The target is spermidine synthase from Actinomycetes.

Target sequence: MPAGEVAGQWARIECVPDERGVLLLLDGVESSYLDALDAAHLEFEYMQQFAAVVDAVFPAGAGLRALHLGGGGCALARAWDATRPSSSQLVIEYDGVLAQQVRHWFALPRAPRLRIRHAEARAALAGNAGQWDVIVRDVFVGRQVPPHLRTSQFYALVRARLAAGGVFLANLADGPPLSEARREVATAFSQLPDLALISFPAVFSQRRFSNLVLASAPGVDWATTDLARRLTRLPLPATFLSGTKLAEFAAGHAPFMDPPSPTGQPAA

Starting nanobody (VHH) sequence: EVQLVESGGGLVQPGRSLTLSCAASGFTFLVAIMGWYRQAPGKQRELVAAILDERTLYADSVKGRFTISRDNAKNSIYLQMNSLRPEDTALYYCAAESPNLGREYWGQGTQVTVSS

In silico complex, binder last:
């Protein structure tokens, strides 16, 4: 099992083996877990929820063109390569040292099946004219989504880059009173259709801090899919808000917006 | 390896104050959800307070009386318990939760007894 620590461009990068796989830490934040025995295994709760959404929308085993904005050690991309072998995975990683080091530490699929590109997530999204079946935002600085990656203008770029029938997925982190999540949902409503917000019942009742997963899939009525079944069968059962309940969740919150004047882009 | 060590429990009279401490090691303290739980005799373990960054969460039964705080330099959390009541008598546990893995880590507990 690989083990070690390197100085990244933006974070201390640490690789910690256990008896079955390897945990990747970025400035001590758990970023990815790669199972050495099963490439399809997803250890992180929110990644299991991402997979549940995709499985509820697309036929089993269907190949997908997937764009991953962040996601550290490429665990999700590796899992989808294994479960959907005709797929194409592109991972955008802001830290160039990490982008190189993950291939040294982990047995990842080679290009062109899984490609890793050193770039800033929003710039890469804006500059990539392709149409993606799935776009995943999994980017944090500390415990916050970078501000430029959660604005109405960011969501407009996502809409422009999704293929017909494409799915957007985002990882959020919040806790009581869920102000950040409510406002980001309001922002997503401004640009993307048919939203679902996934987390645990205790999070929605404001009794727990956790990640939340935001999903959009045009033309999907989440209540009529098997998403609920898939979420309740996860190792830690989850639930979701959609339709009127999600609209009520976000009611009264103004969308996040880009700053009004062009200035130097923040480093994330 | 994650370790959580509680201290500061004891026997106190009603209306008095007590401070519990928990020293954490073995993972990045700054990103963990840290909390205090308690278990009274014959009852289920319940959340008392939790802290993530500067955000706090309290059980209704302790709001206004208990304060959770964090000292990042010492990798420690604290529970300041004021205006203690006999119903606060319990074994108090420090807990940490890994937000992405969903793993929970628990200390051994420290006893607080409020009795006249």
């Amino acid at each position: 099992m690989p083990a070690g620590e390197v100085a990244g461009q933006w974070a201390r990068i640490e690789c910690v083996p256990d008896e079955r796989g390897v945990l990747l830490l970025l400035d001590g934040v758990e970023s990815s877990y790669l199972d050495a025995l099963d490439a399809a295994h997803l250890e992180f709760e929110y990644m299991q929820q991402f997979a549940a959404v995709v499985d509820a929308v697309f036929p089993a085993g269907a190949g997908l063109r997937a764009l991953h904005l962040g996601g550290g050690g490429c665990a999700l991309a590796r899992a989808w390569d294994a479960t959907r072998p005709s797929s194409s995975q592109l991972v955008i990683e802001y830290d160039g040292v990490l982008a190189q080091q993950v291939r040294h530490w982990f047995a990842l699929p080679r290009a062109p099946r899984l490609r890793i590109r050193h770039a800033e997530a929003r710039a890469a999204l804006a500059g990539n004219a392709g149409q993606w079946d799935v776009i995943v935002r999994d980017v944090f600085v500390g415990r916050q989504v970078p501000p430029h990656l959660r604005t109405s203008q960011f969501y407009a770029l996502v809409r422009a880059r999704l293929a017909a029938g494409g799915v957007f997925l985002a990882n959020l982190a919040d806790g009581p009173p869920l102000s950040e999540a409510r406002r980001e949902v309001a922002t997503a409503f401004s640009q993307l259709p048919d939203l679902a917000l996934i987390s645990f019942p205790a999070v929605f009742s404001q009794r727990r801090f956790s990640n939340l997963v935001l999903a959009s899939a045009p033309g999907v009525d989440w209540a009529t899919t098997d998403l609920a079944r898939r979420l309740t069968r996860l190792p830690l059962p989850a639930t979701f808000l959609s339709g009127t309940k999600l609209a009520e969740f976000a009611a009264g919150h103004a969308p996040f917006m880009d700053p009004p004047s062009p200035t130097g882009q923040p480093a994330a | 390896e994650v370790q959580l060590v509680e201290s500061g429990g004891g026997l106190v009279q009603p209306g008095r104050s007590l401070t519990l401490s928990c020293a954490a090691s073995g993972f990045t303290f700054l990103v963990a959800i840290m909390g205090w739980y308690r278990q009274a005799p014959g009852k289920q373990r319940e959340l008392v307070a939790a802290i993530l960054d500067e955000r706090t969460l309290y059980a209704d039964s302790v709001k206004g009386r208990f304060t959770i705080s964090r000292d990042n330099a010492k990798n420690s959390i604290y529970l300041q318990m004021n205006s203690l009541r006999p119903e606060d008598t319990a074994l108090y546990y420090c807990a940490a939760e890994s937000p992405n893995l969903g793993r929970e880590y628990w200390g051994q507990g420290t006893q607080v007894t409020v009795s006249s």

All structures and binding outcomes here are predictions, with no affinity measurements behind them.

## Design 1: T56A

The starting nanobody is the first template, and T56A shortens its CDR2 residue Thr56, which only grazes the target's Phe209 (numbering is sequential along each chain). By the model, the design is about as likely to bind as before. Ala56 stays just as marginal, and although neighboring Leu57 gains contact with the target's Arg208, the edit is not kept.

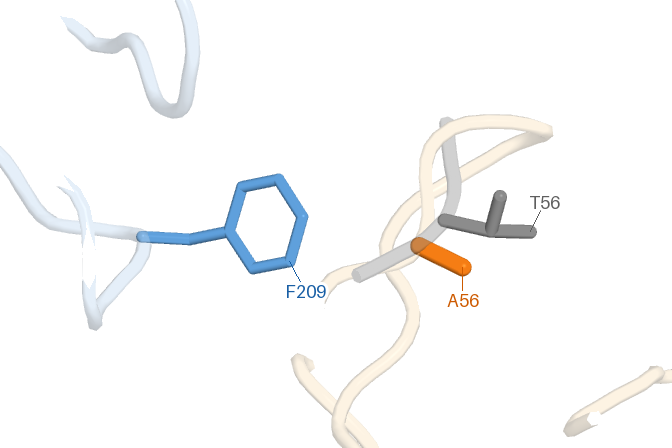
T56A beside target Phe209, with the old side chain in gray, the new one in orange and the target in blue. Only one of the repeated predictions is pictured each time, with dashes for its possible hydrogen bonds; the text counts only contacts that most of the models share.

## Design 2: I51M

I51M changes another CDR2 residue at the fringe of the target's Phe209. The predicted chance of binding holds steady. Met51 makes no more contact than isoleucine does, and the template stays as it is.

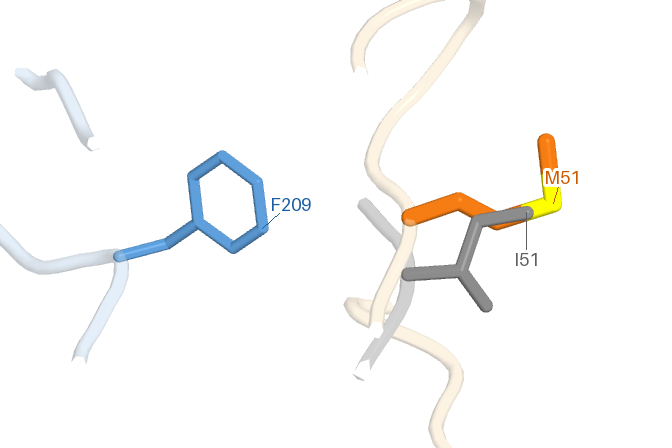
I51M beside target Phe209.

## Design 3: L57P

L57P replaces a CDR2 leucine that rests against the target's Pro176, Arg207 and Phe209. The model rates this design less likely to bind, so Leu57 stays. No reliable binding pose emerges. Proline may both remove the leucine's hydrophobic contact and distort the local backbone.

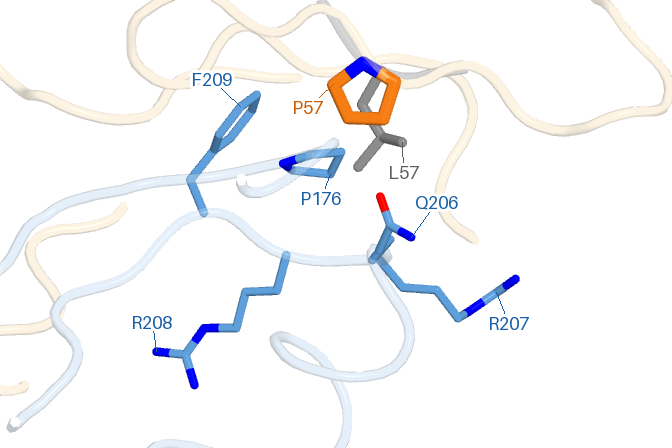
L57P laid onto the template's pose, with target Pro176, Gln206, Arg207, Arg208 and Phe209.

## Design 4: E97Y

In CDR3, E97Y removes a glutamate that forms a salt bridge with the target's Arg208. Binding is about equally likely in the model. Tyr97 lies against Arg208 and hydrogen-bonds to it and to the target's Glu45, while the binder's Leu101 loses contact with target Glu43. The gains and losses plausibly cancel, and the template keeps Glu97.

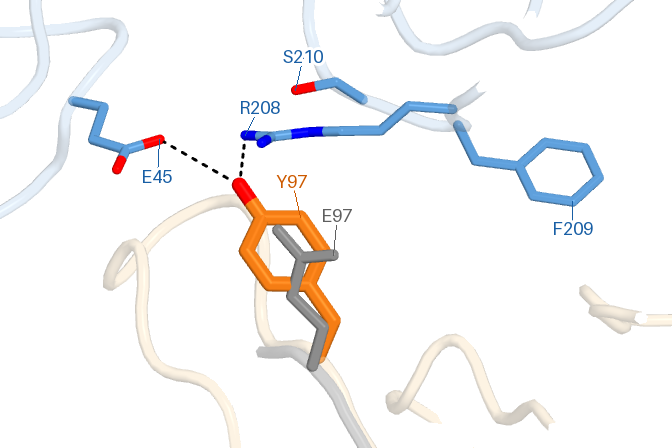
E97Y with target Glu45, Arg208, Phe209 and Ser210.

## Design 5: R55N+P99Y

R55N+P99Y alters two loops. Arg55 in CDR2 forms a salt bridge with the target's Asp174 and leans on its Phe209, while Pro99 in CDR3 only skims target Glu30, Glu45, Arg143 and Asn211. The pair is predicted to be less likely to bind and is dropped. With no dependable pose, contacts cannot explain the result, and neither edit can be blamed alone.

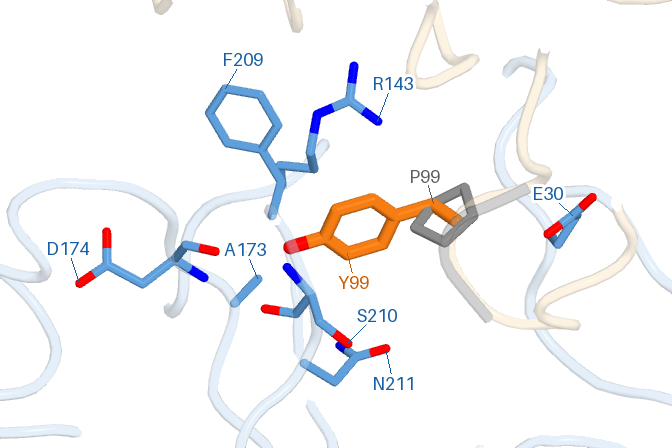
P99Y among target residues including Arg143, Ala173, Asp174, Phe209 and Asn211.

## Design 6: R55K+P99F

R55K+P99F replaces the same binder residues, the arginine paired with target Asp174 and the loosely engaged proline. By the model, this design is more likely to bind, and it becomes the template.

Phe99 settles against the target's Ala173, Phe209, Ser210 and Asn211. Lys55 keeps the positive charge and the Phe209 contact, though it shows no salt bridge here. The phenyl ring probably fills space that proline leaves open. The contrast with R55N+P99Y could reflect the charge at position 55, a poorly accommodated tyrosine hydroxyl at 99, or both.

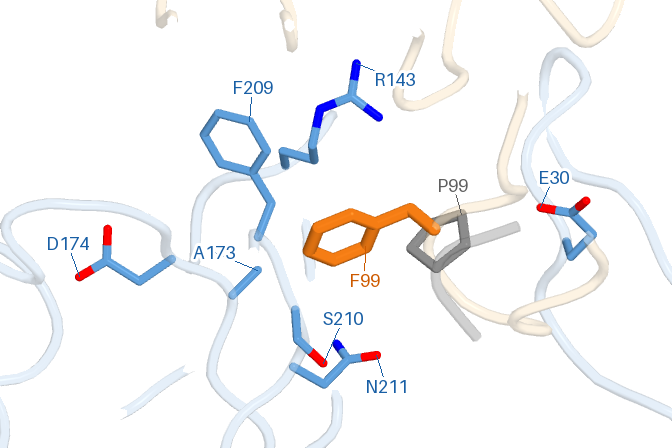
P99F among target residues including Ala173, Phe209, Ser210 and Asn211.

## Design 7: L101R

L101R puts a charge in CDR3 where leucine contacts the target's Leu23, Glu30, Glu43 and Phe44. The modelled likelihood of binding rises, and the edit is carried forward.

Arg101 forms salt bridges with target Asp18 and Glu43 and lies along Glu30, Tyr33, Glu43 and Phe44. The binder's Asn100 also gains a hydrogen bond to target Asn211. Arginine seems to suit this acidic and aromatic patch because its long stem preserves packing while its tip reaches the carboxylates.

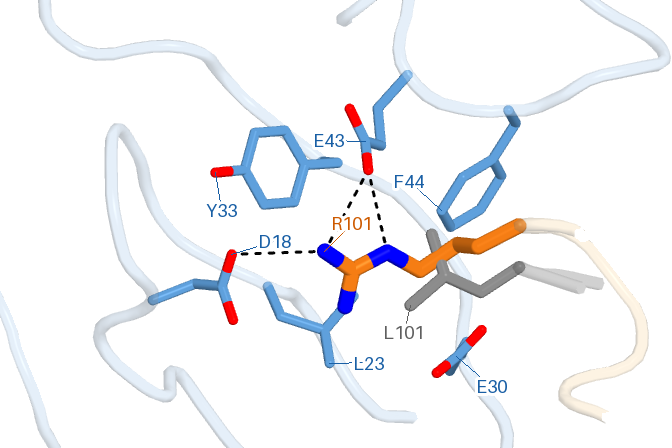
L101R with target Asp18, Leu23, Glu30, Tyr33, Glu43 and Phe44.

## Design 8: A59G+S98A

A59G+S98A trims Ala59 in CDR2, which has no lasting contact with the target, and Ser98 in CDR3, which hydrogen-bonds to target Glu30. The model finds binding neither more nor less likely, and neither edit is kept.

Gly59 remains out of contact and Ala98 loses the hydrogen bond. The binder's Phe99 and Arg101 shed some packing, while its Ala50 meets target Phe209. The serine hydroxyl appears dispensable in this setting.

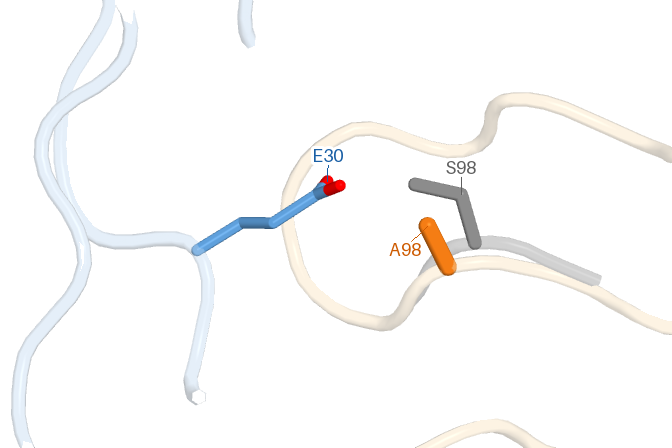
S98A beside target Glu30.

## Design 9: N100R

N100R replaces a well-connected CDR3 residue. Asn100 sits against the target's Phe44 and Tyr46, hydrogen-bonds to its Asn211 and the backbone of its Glu30, and pairs backbone to backbone with its Glu45. The design comes out less likely to bind in the model and is set aside.

Arg100 retains all of these contacts except the bond to Asn211, and the binder's Asp53 gains contact with target Arg143. The missing bond, or the cost of fitting a bulky charged group here, may account for the decline.

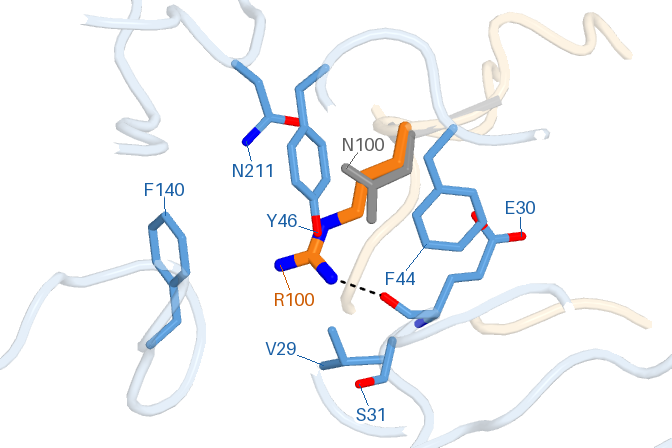
N100R among target residues including Glu30, Phe44, Tyr46 and Asn211.

## Design 10: R101I

R101I exchanges the arginine that bridges to the target's Asp18 and Glu43 for a branched hydrophobic residue. Predicted binding becomes less likely, so Arg101 stays. Ile101 still touches target Glu30, Glu43 and Phe44, but the salt bridges and the Tyr33 contact are gone. With both leucine and isoleucine ranking below arginine, charge pairing is the likely advantage.

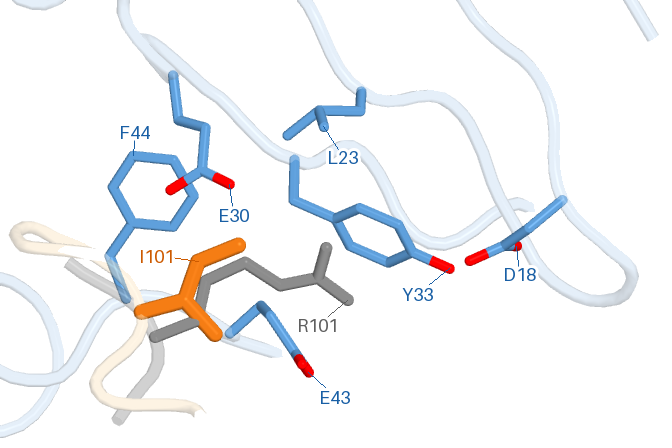
R101I with target Asp18, Leu23, Glu30, Tyr33, Glu43 and Phe44.

## Design 11: V31S

In CDR1, V31S replaces a valine that touches the target's Val29 and makes a backbone hydrogen bond to its Arg143. The model judges the design more likely to bind, and it takes over as the template.

Ser31 sits against target Glu30 and hydrogen-bonds to its backbone. The binder's Thr28 gains packing and a hydrogen bond with that same glutamate, and its Leu30 now meets target Val29. A small polar residue apparently lets CDR1 fit this strand more closely. That seems to outweigh losses in CDR3, where Phe99 gives up target Phe209 and Asn100 gives up target Tyr46 and the Glu30 backbone.

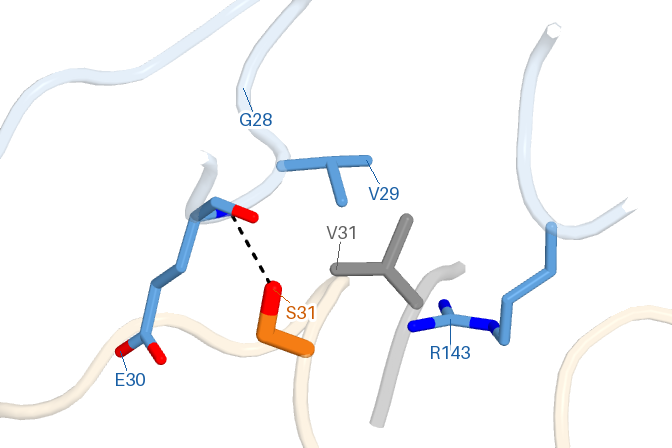
V31S with target Gly28, Val29, Glu30 and Arg143.

## Design 12: I51L+R103Y

I51L+R103Y changes Ile51, at the edge of target Phe209, and CDR3's Arg103, which in this template forms salt bridges with target Glu19 and Glu43. Together the edits make binding less likely by the model, and both are discarded.

Leu51 stays peripheral, and Tyr103 merely brushes target Glu30. The binder's Glu97, Asn100 and Arg101 lose their respective bonds to target Arg208, Asn211 and Asp18, although its Ser98 and Phe99 gain contacts. Loss of the charge at 103 is the more plausible cause, but that edit is not tested alone.

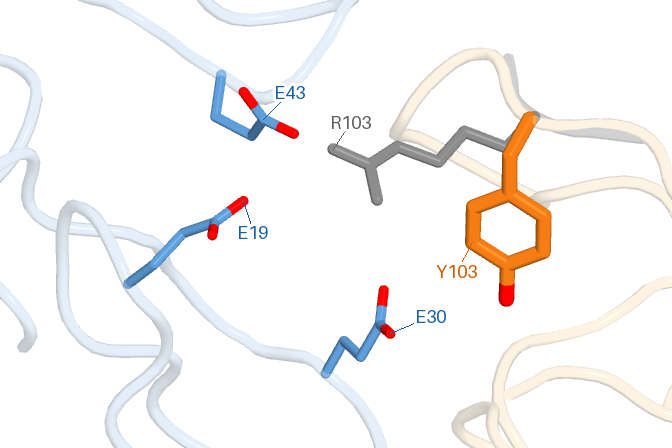
R103Y with target Glu19, Glu30 and Glu43.

## Design 13: F99Q

F99Q puts an amide in place of the ring that now rests on the target's Arg143, Ala173, Ser210 and Asn211. This design is computed to be less likely to bind, and Phe99 is retained. Gln99 hydrogen-bonds to target Arg143 and Asn211, while the binder's Asn100 loses its own bond to Asn211. The new polar bonds probably do not make up for the surface that the ring buries.

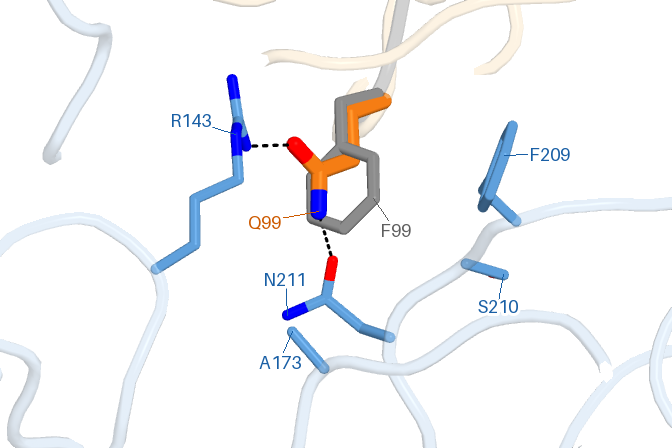
F99Q with target Arg143, Ala173, Phe209, Ser210 and Asn211.

## Design 14: L30Y

L30Y enlarges a CDR1 leucine that nestles against the target's Gly28 and Val29 and makes a backbone hydrogen bond to its Arg143. The predicted chance of binding falls, leaving the template unchanged.

Tyr30 hardly engages target Gly28 or Arg143. The binder's Thr28 loses its hold on target Glu30, which Ser98 bonds to instead, and Phe99 trades target Arg143 for Phe209. The larger, rigid ring may keep CDR1 from seating closely.

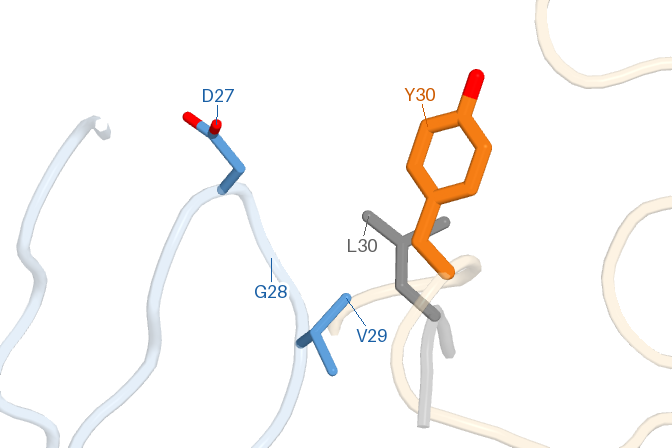
L30Y with target Asp27, Gly28 and Val29.

## Design 15: A50V+L52I

A50V+L52I makes conservative edits in CDR2, where Ala50 scarcely reaches the target's Phe209 and Leu52 lies against its Arg143 and Phe209. The design is about as likely to bind as the template, by the model, and is not adopted. Ile52 keeps the leucine's partners, and both Val50 and Phe99 gain contact with target Phe209. Further packing around this already covered ring seems to add little.

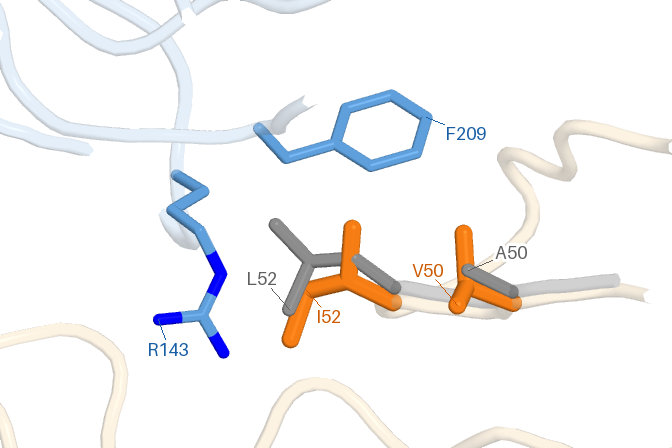
A50V+L52I with target Arg143 and Phe209.

## The top-ranked design

The best of the series is design 11, which carries V31S+R55K+P99F+L101R. By the model, it is far more likely to bind than the starting nanobody, and its interface is predicted with confidence.

Final sequence: EVQLVESGGGLVQPGRSLTLSCAASGFTFLSAIMGWYRQAPGKQRELVAAILDEKTLYADSVKGRFTISRDNAKNSIYLQMNSLRPEDTALYYCAAESFNRGREYWGQGTQVTVSS

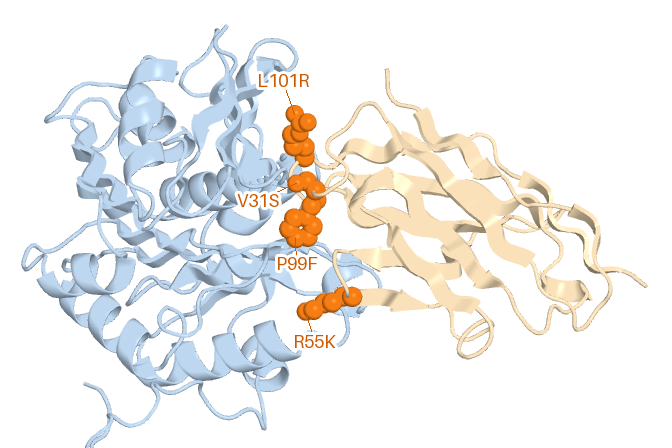
The final complex, with the target in pale blue, the binder in pale orange and the side chains that differ from the start as orange spheres.

## What the target wants from a binder

In CDR3, the predictions favor complementary charges around a closely fitted center. Arg101 and Arg103 face the target's acidic Asp18, Glu19 and Glu43. Phe99 supplies a nonpolar ring against target Arg143, Ala173, Ser210 and Asn211, and the compact Asn100 bonds to Asn211. The backbones of Asn100 and Gly102 hold target Glu45, while Glu97 pairs with target Arg208, a role that tyrosine fills about as well.

In CDR1, they favor a small polar residue at 31 and leucine at 30, which join Thr28 along the target's Gly28 to Glu30. The target's Phe209 calls for aliphatic cover, supplied by the binder's Ile33, Leu52, Lys55 and Leu57. Beside it, Lys55 and Asp53 form salt bridges with target Asp174 and Arg143, respectively, in the final complex.

Binder positions 50, 51, 52, 56, 59 and 98 accept modest edits without predicted benefit. The edits to avoid are proline at 57, tyrosine at 30, glutamine at 99, arginine at 100 and an aliphatic residue at 101. Removing the positive charge at 55 or 103 also looks unfavorable, though that evidence comes only from paired edits.